# Fitting a minibinder to Schistosoma NADPH--hemoprotein reductase

The binder covers the edges of two β-strands in Schistosoma NADPH--hemoprotein reductase, along with nearby helices and loops. Its own strand lies between the target's two, while its three helices rest on the surrounding surface.

Target sequence: MHVYFLVGKNGQMVLFFGCRHENEDFIYSDELKQACSTGLLEMFTAFSRDSPDGNKVYVQHKMLEMGNMVWKLLDECYAYIYVCGDAAGMVRDMQLCLIELVVQHSKLTREAATSYILNLRKQGRYRTDVWK

Starting binder, 71 residues: MSFLDKLKKAASSNSNGEPVIKVQNVGGDEDSKEHAKIVVDSIFDAMIKGMTPEELFDLIERRQRRYRRRR

Structure prediction before any mutation:
């Protein structure tokens, strides 16, 4: 279960793409890599079931690893964020992850960080879609 | 013009705009993959044609609604 980001208006886009197995589930991988080669797209992947040591790495972990970049895109660059995937649980967990990211990289309390994220939704800068 | 050629042209004419961060999770089933393809296709359209983030998100939502009604 995995997730993406992008930038609008011909600008650079950031994509966090997660799936179970790279060889089965990574749709459009060649085209996405081509987009990265042009500078239009920066992509981070998590293949949650491909680790030989059994540790599952989810896109949430990649997003937190890049948390300073994500925070600056949101706060300094007025980024729009779109979170989508199979299950409501995954989308809810990603929202909690965004709140944590704000707590880690801003001076806001958790309550204020929650309000920050919910205000992005009110502004139309944060949208979600649960497919199932 | 090839897909890569279209991207290179878009990159060379690119202007500053608000960044878009997308987080997408793809399951192993075909329905989940179709939803994910809609998102990625819309991303490619936005890169090539130039869309605001709002236009891109509106496009994705329209295409997802159409797919849901037809499946």
């Amino acid at each position: 279960m995995h997730v993406y980001f992008l930038v609008g208006k011909n600008g650079q886009m950031v994509l966090f793409f997660g799936c179970r197995h790279e060889n089965e589930d990574f749709i459009y991988s060649d085209e996405l890599k081509q987009a990265c080669s042009t500078g239009l797209l920066e992509m981070f992947t998590a293949f949650s079931r491909d680790s030989p040591d059994g540790n599952k790495v989810y896109v949430q972990h990649k997003m937190l690893e890049m948390g300073n970049m994500v925070w600056k895109l949101l706060d300094e660059c007025y980024a729009y964020i779109y979170v989508c995937g199979d299950a409501a649980g995954m989308v809810r967990d990603m929202q909690l992850c965004l709140i944590e990211l704000v707590v880690q990289h801003s001076k806001l309390t958790r309550e204020a960080a929650t309000s920050y994220i919910l205000n992005l939704r009110k502004q139309g800068r944060y949208r979600t879609d649960v497919w199932k | 013009m090839s897909f890569l050629d279209k991207l290179k042209k878009a990159a060379s004419s690119n202007s500053n705009g608000e960044p878009v961060i997308k987080v997408q999770n793809v399951g192993g089933d075909e329905d989940s993959k179709e939803h994910a393809k809609i998102v990625v296709d819309s991303i490619f359209d936005a890169m090539i044609k130039g869309m605001t983030p709002e236009e891109l998100f509106d496009l994705i939502e329209r295409r997802q609604r159409r797919y849901r009604r037809r499946r």

Nothing here is measured in a lab: structures and outcomes alike are computed. Each step makes several replacements in the reference, the best binder so far, so no outcome can be pinned on just one.

## The strand and its flanks

Should A11→T + E18→L + K22→H + D58→R be adopted, the target is predicted to be held more tightly. Binder L18 trades target Y78 for F5 while keeping Y80, aromatic company that may suit leucine. T11 and H22 retain their predecessors' contacts, and R58 gives up a salt bridge to target R127, which therefore seems dispensable. This variant becomes the reference.

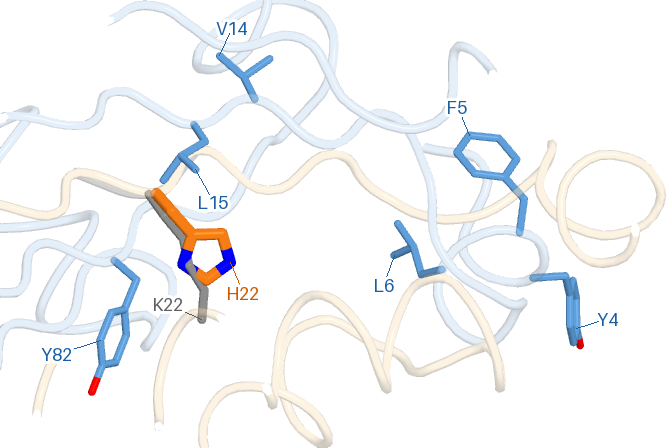
Binder K22→H beside target V14, L15 and Y82, with the old side chain gray, the new one orange and target residues blue. Throughout, dashed lines are the polar contacts of just the one model drawn; the text goes by what most predictions agree on, which may be fewer bonds.

After F3→Y + L4→V + L18→M + F44→M, the binder is predicted to bind more loosely. Y3 adds a hydrogen bond to the backbone of target E31, but V4 hardly reaches target Q34, M18 loses target F5, and M44 loses target L32. The thinner packing may outweigh the new bond.

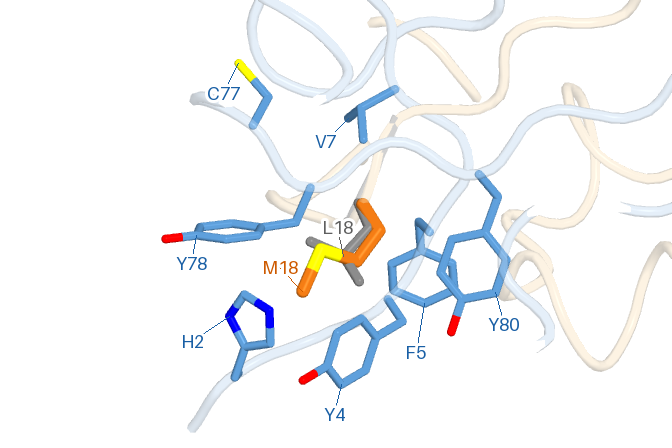
Binder L18→M near target F5, Y78 and Y80.

The P19→E + G50→V + M51→A variant is expected to bind far less avidly than the reference. Binder P19 nestles against target Q12, L73, C77 and A79 and pairs its backbone with Y80. Glutamate keeps only C77 of these, perhaps because a charge fits this largely nonpolar spot poorly. A51 also loses a backbone hydrogen bond to target N10.

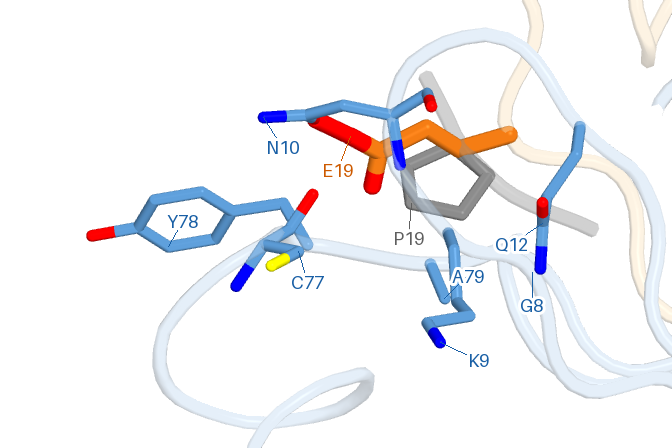
Binder P19→E near target Q12, C77 and A79.

With N16→Y + P53→V + R68→F in place, the binder is predicted to bind worse. Y16 only grazes the target loop around N10, and V53 still rests on target Y80. The clearest loss is at F68, which stays against target W131 but cannot form arginine's salt bridge to D129 or its hydrogen bond to the V130 backbone.

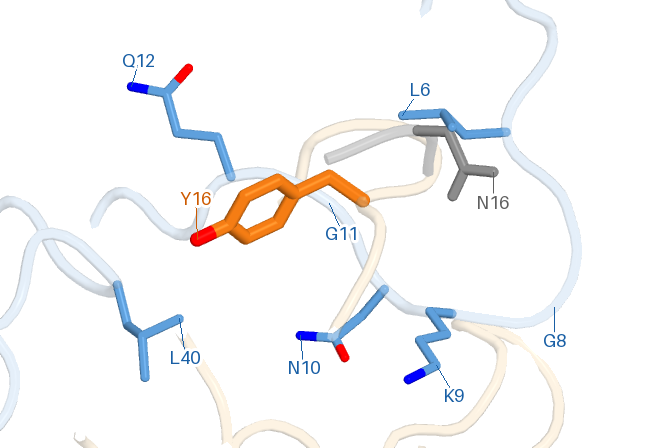
Binder N16→Y near target K9, N10 and G11.

With I21→W + H22→V + H35→R + F44→I, predicted binding is weaker than for the reference. The pose moves and the strand slips by one residue: W21 takes over the contacts of position 22, and V22 pairs with target Y82 and C84. Tryptophan may be too bulky for isoleucine's pocket among target F16, L73 and I81. R35 also loses a hydrogen bond to target D129, and I44 scarcely meets the target.

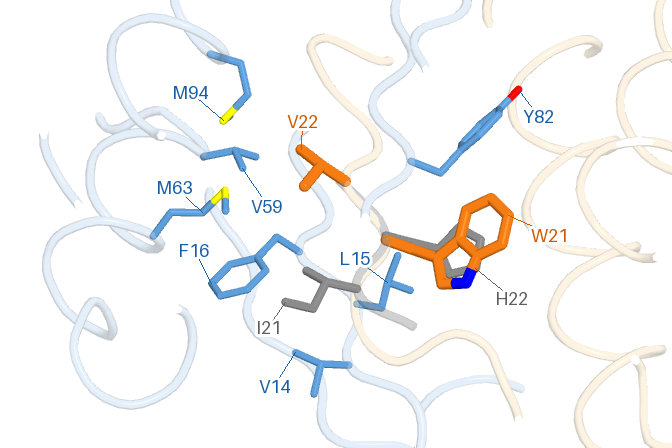
Binder I21→W + H22→V among target L15, F16, M63 and Y82.

## The helix faces

The binder with F44→Y + R68→I is a far weaker predicted candidate than the reference. F44 fits against target Y28, E31 and L32, whereas Y44 lies against L40 instead, suggesting that the added hydroxyl is hard to accommodate. I68 loses the polar links to target D129 and V130.

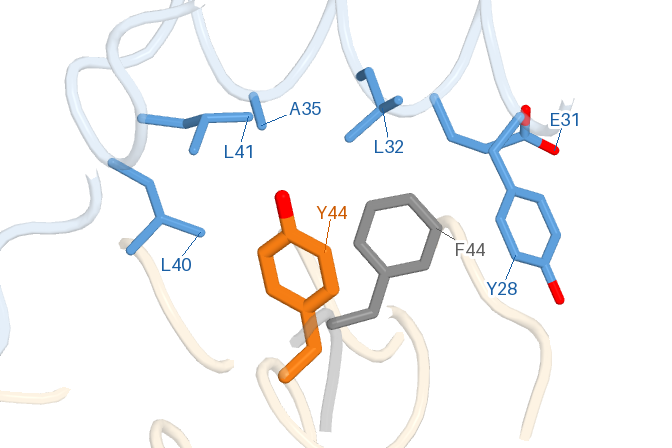
Binder F44→Y near target Y28, E31, L32 and L40.

Should N16→T + F44→N be adopted, the modelled hold on the target is much weaker. Position 16 remains marginal, but N44 leaves the whole phenylalanine site and touches target V3. A small polar amide probably cannot replace the ring's broad nonpolar face.

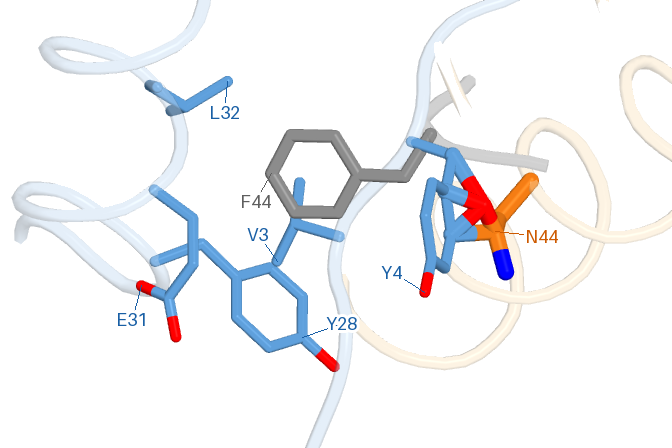
Binder F44→N near target V3, Y28, E31 and L32.

After A36→E + M47→I, the binder is expected to bind more loosely. E36 reaches target F17 and I27, placing a charge beside hydrophobic side chains, while I47 exchanges target A35 for M13. The pose shifts, and binder P19 loses target Q12, L73 and C77, so local gains seem to come at a distant cost.

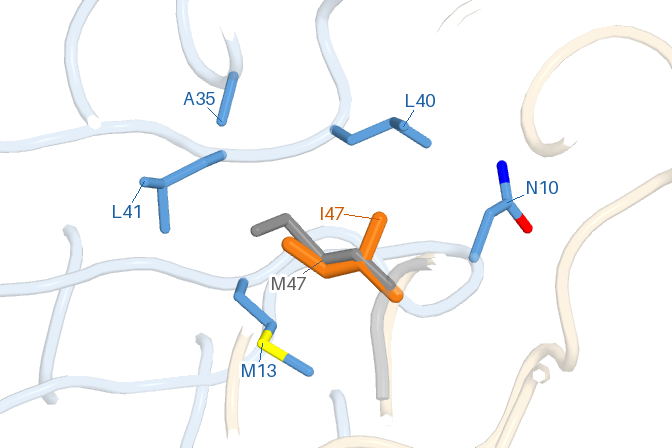
Binder M47→I near target M13, A35 and L40.

The P53→G + F57→V + R68→F variant is expected to bind far less avidly than the reference. G53 has almost no contact with target Y80, and F68 has no lasting partner. V57 still meets target Y80, Y82 and R127, but with a smaller side chain. Together these changes probably loosen the third helix.

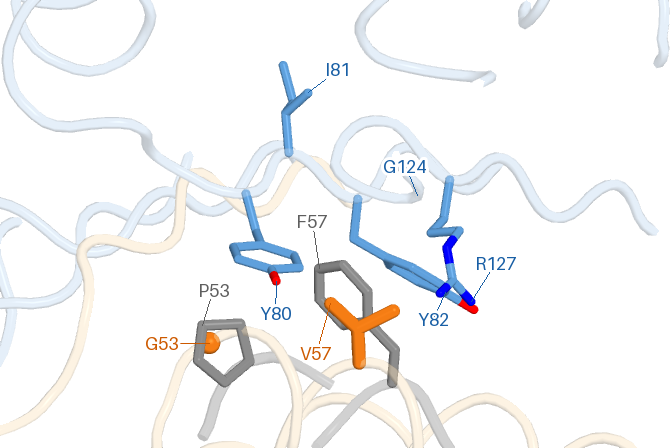
Binder P53→G + F57→V near target Y80, Y82 and R127.

## The strand and adjoining loops

With N16→S + L18→E + H22→I in place, the binder is predicted to bind better. S16 now touches target F5, and E18 returns to target Y78 and Y80. I22 keeps the backbone bonds to target V14 and F16 and the packing on L15 and Y82. Its branched, nonpolar side chain favors a strand and may suit these neighbors better than histidine. This variant is the new reference.

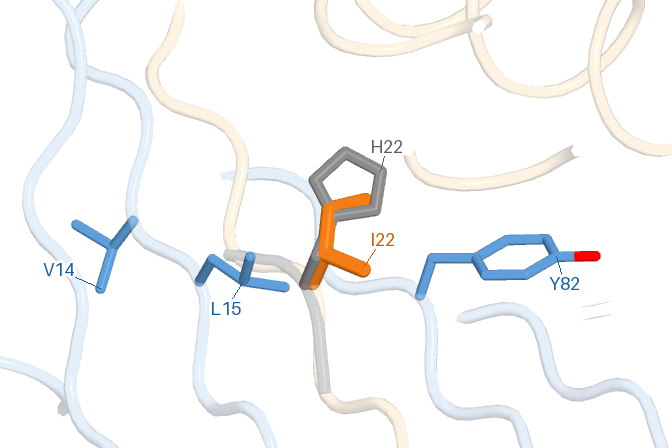
Binder H22→I beside target V14, L15 and Y82.

With I21→R + D29→A + S32→T + R68→D, computed binding is weaker than for the reference. R21 leaves the hydrophobic pocket, an unfavorable place for a charge, and the pose changes. A29 and D68 lose salt bridges to target K132 and D129, respectively. The hydrogen bond from T32 to target D86 apparently does not compensate.

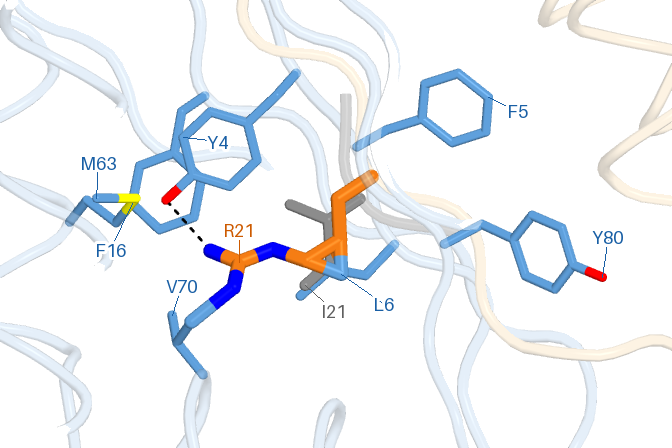
Binder I21→R near target F5, L6, F16 and Y80.

The binder with L4→I + Q24→Y + D41→Q + I60→L is a weaker predicted candidate than the reference. I4, Q41 and L60 keep their partners. Y24 preserves the strand pairing but loses target W131, and binder N25 loses its hydrogen bond to target D86. These modest changes explain the result only in part.

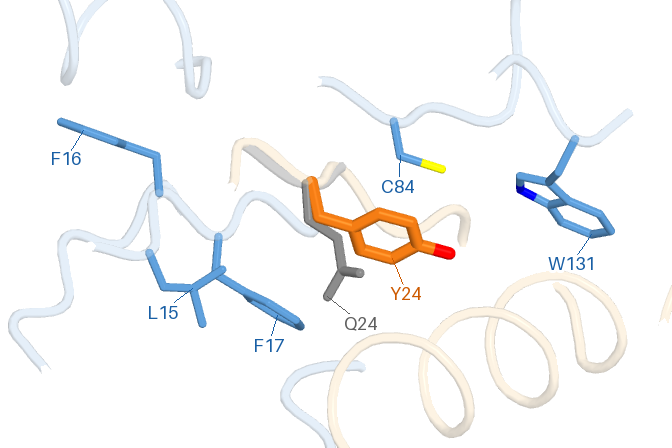
Binder Q24→Y near target F16, C84 and W131.

Should P19→S + I22→L + K37→F be adopted, the target is expected to be held about equally tightly, so the reference stays. Unlike glutamate, S19 keeps the backbone pairing with target Y80. It also hydrogen-bonds to the backbones of target G8 and Q12, perhaps offsetting lost packing. L22 still meets target Y82, and F37 covers target I27 and Y28 as lysine does.

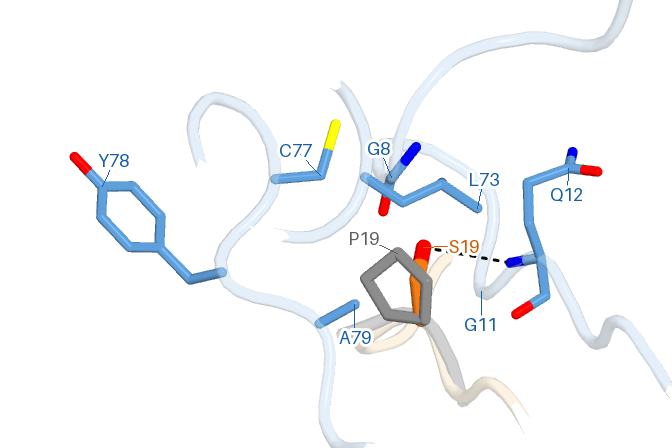
Binder P19→S near target G8, Q12 and A79.

After L4→A + G27→N, the binder is predicted to bind much as before and is not carried forward. N27 gains hydrogen bonds to target D86 and touches R20, but binder N25 loses its own bond to D86, and A4 withdraws from target Q34. Gains and losses may cancel.

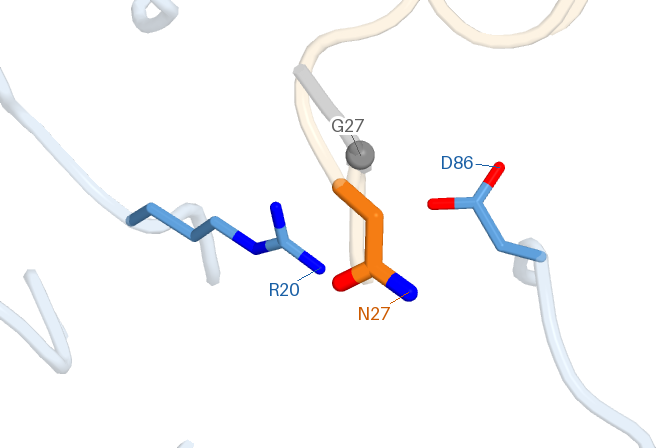
Binder G27→N beside target R20 and D86.

## The outer helices and the rim

The G50→L + F57→N variant is predicted to bind far less avidly than the reference. L50 finds target L40, but N57 loses all of phenylalanine's packing on target Y80, I81, Y82 and R127. The pose rearranges, with binder F3 moving from target E31 to Y82 and C84. The ring at 57 may help anchor the original arrangement.

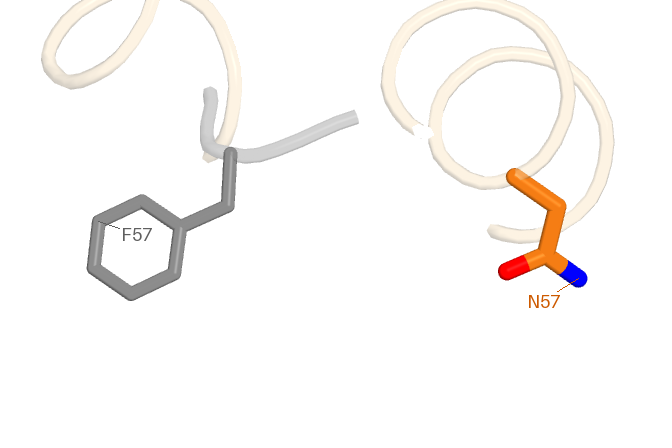
Binder F57→N, with the old binder laid onto the new pose and no target residue close enough to draw.

With F57→W + R68→M in place, the binder is expected to bind about the same, leaving the reference unchanged. W57 keeps target Y82 and R127 and extends to T128 and D129, while M68 trades its polar links for packing on target W131. Another large aromatic seems acceptable at 57, and the salt bridge at 68 is not essential in this combination.

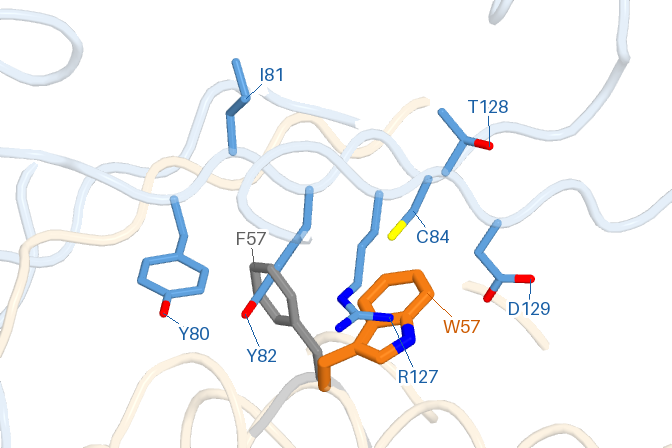
Binder F57→W near target Y82, R127, T128 and D129.

With L4→K + S15→P + E54→N, predicted binding is about the same as for the reference, which is retained. K4 only brushes target Q34, P15 loses a hydrogen bond to the backbone of target G8, and N54 turns a salt bridge with target R127 into a hydrogen bond. These rim contacts appear to matter little.

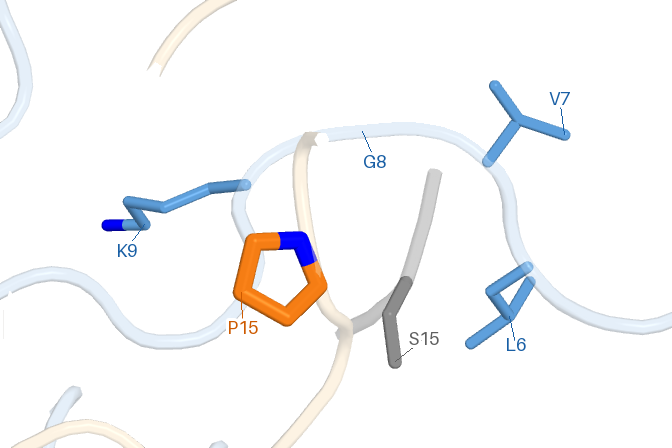
Binder S15→P near target V7, G8 and K9.

The binder with T11→A + R62→E is a stronger predicted candidate and becomes the reference. A11 touches target T38 as well as L40, and alanine favors helices more than threonine does. Position 62 has no steady partner before or after, so contacts do not explain any effect it has.

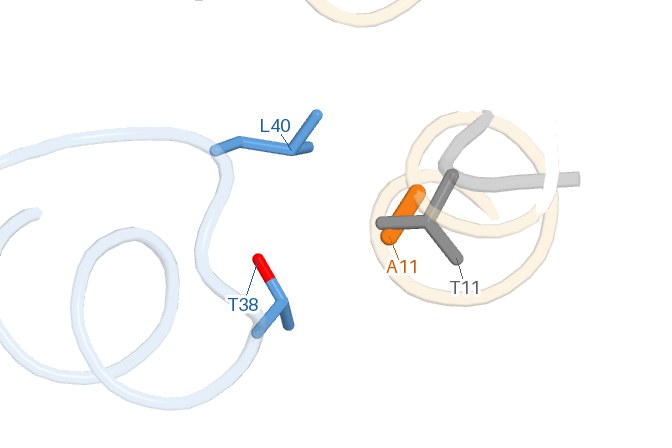
Binder T11→A beside target T38 and L40.

## The whole interface

The best design differs from the start by N16→S + K22→I + D58→R + R62→E, with positions 11 and 18 back to their original residues. It is predicted to bind far better than the start, and its interface is modelled with confidence.

Best binder: MSFLDKLKKAASSNSSGEPVIIVQNVGGDEDSKEHAKIVVDSIFDAMIKGMTPEELFRLIEERQRRYRRRR

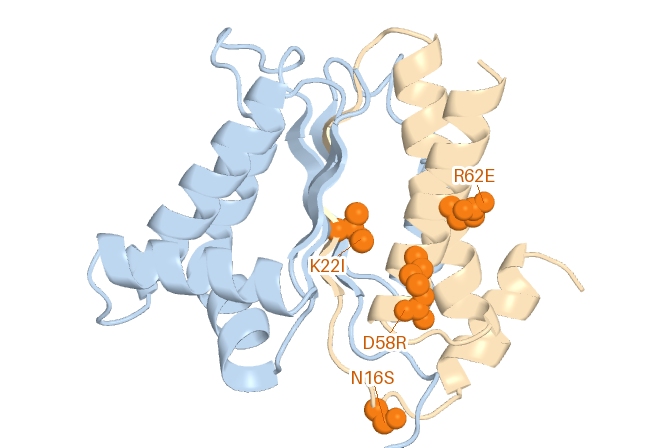
The whole final complex, with the target pale blue, the binder pale orange and side chains that differ from the start as orange spheres.

The predictions favor a binder strand, positions 20–26, paired in register with target Q12–G18 on one side and Y80–D86 on the other. They favor medium-sized aliphatic side chains at 21 and 22, alongside V23, which packs on target F16, V59 and M94. Position 19 suits a compact residue, proline or serine, that preserves the pairing with target Y80.

On the helices, they favor phenylalanine at 44 against target Y28, E31 and L32, and a large aromatic at 57 against target Y82 and R127. Keeping A36, M47 and R68 is the cautious choice, though methionine can stand in at 68 alongside W57. Positions 4, 15, 27, 37 and 54 appear more forgiving.

The predictions argue against charge or great bulk at 21, glutamate at 19 or 36, smaller side chains at 44 or 57, and tyrosine at 44. Each of these comes with other replacements, so the pattern is an inference, but it points to preserving the strand register and hydrophobic packing before adding contacts at the rim.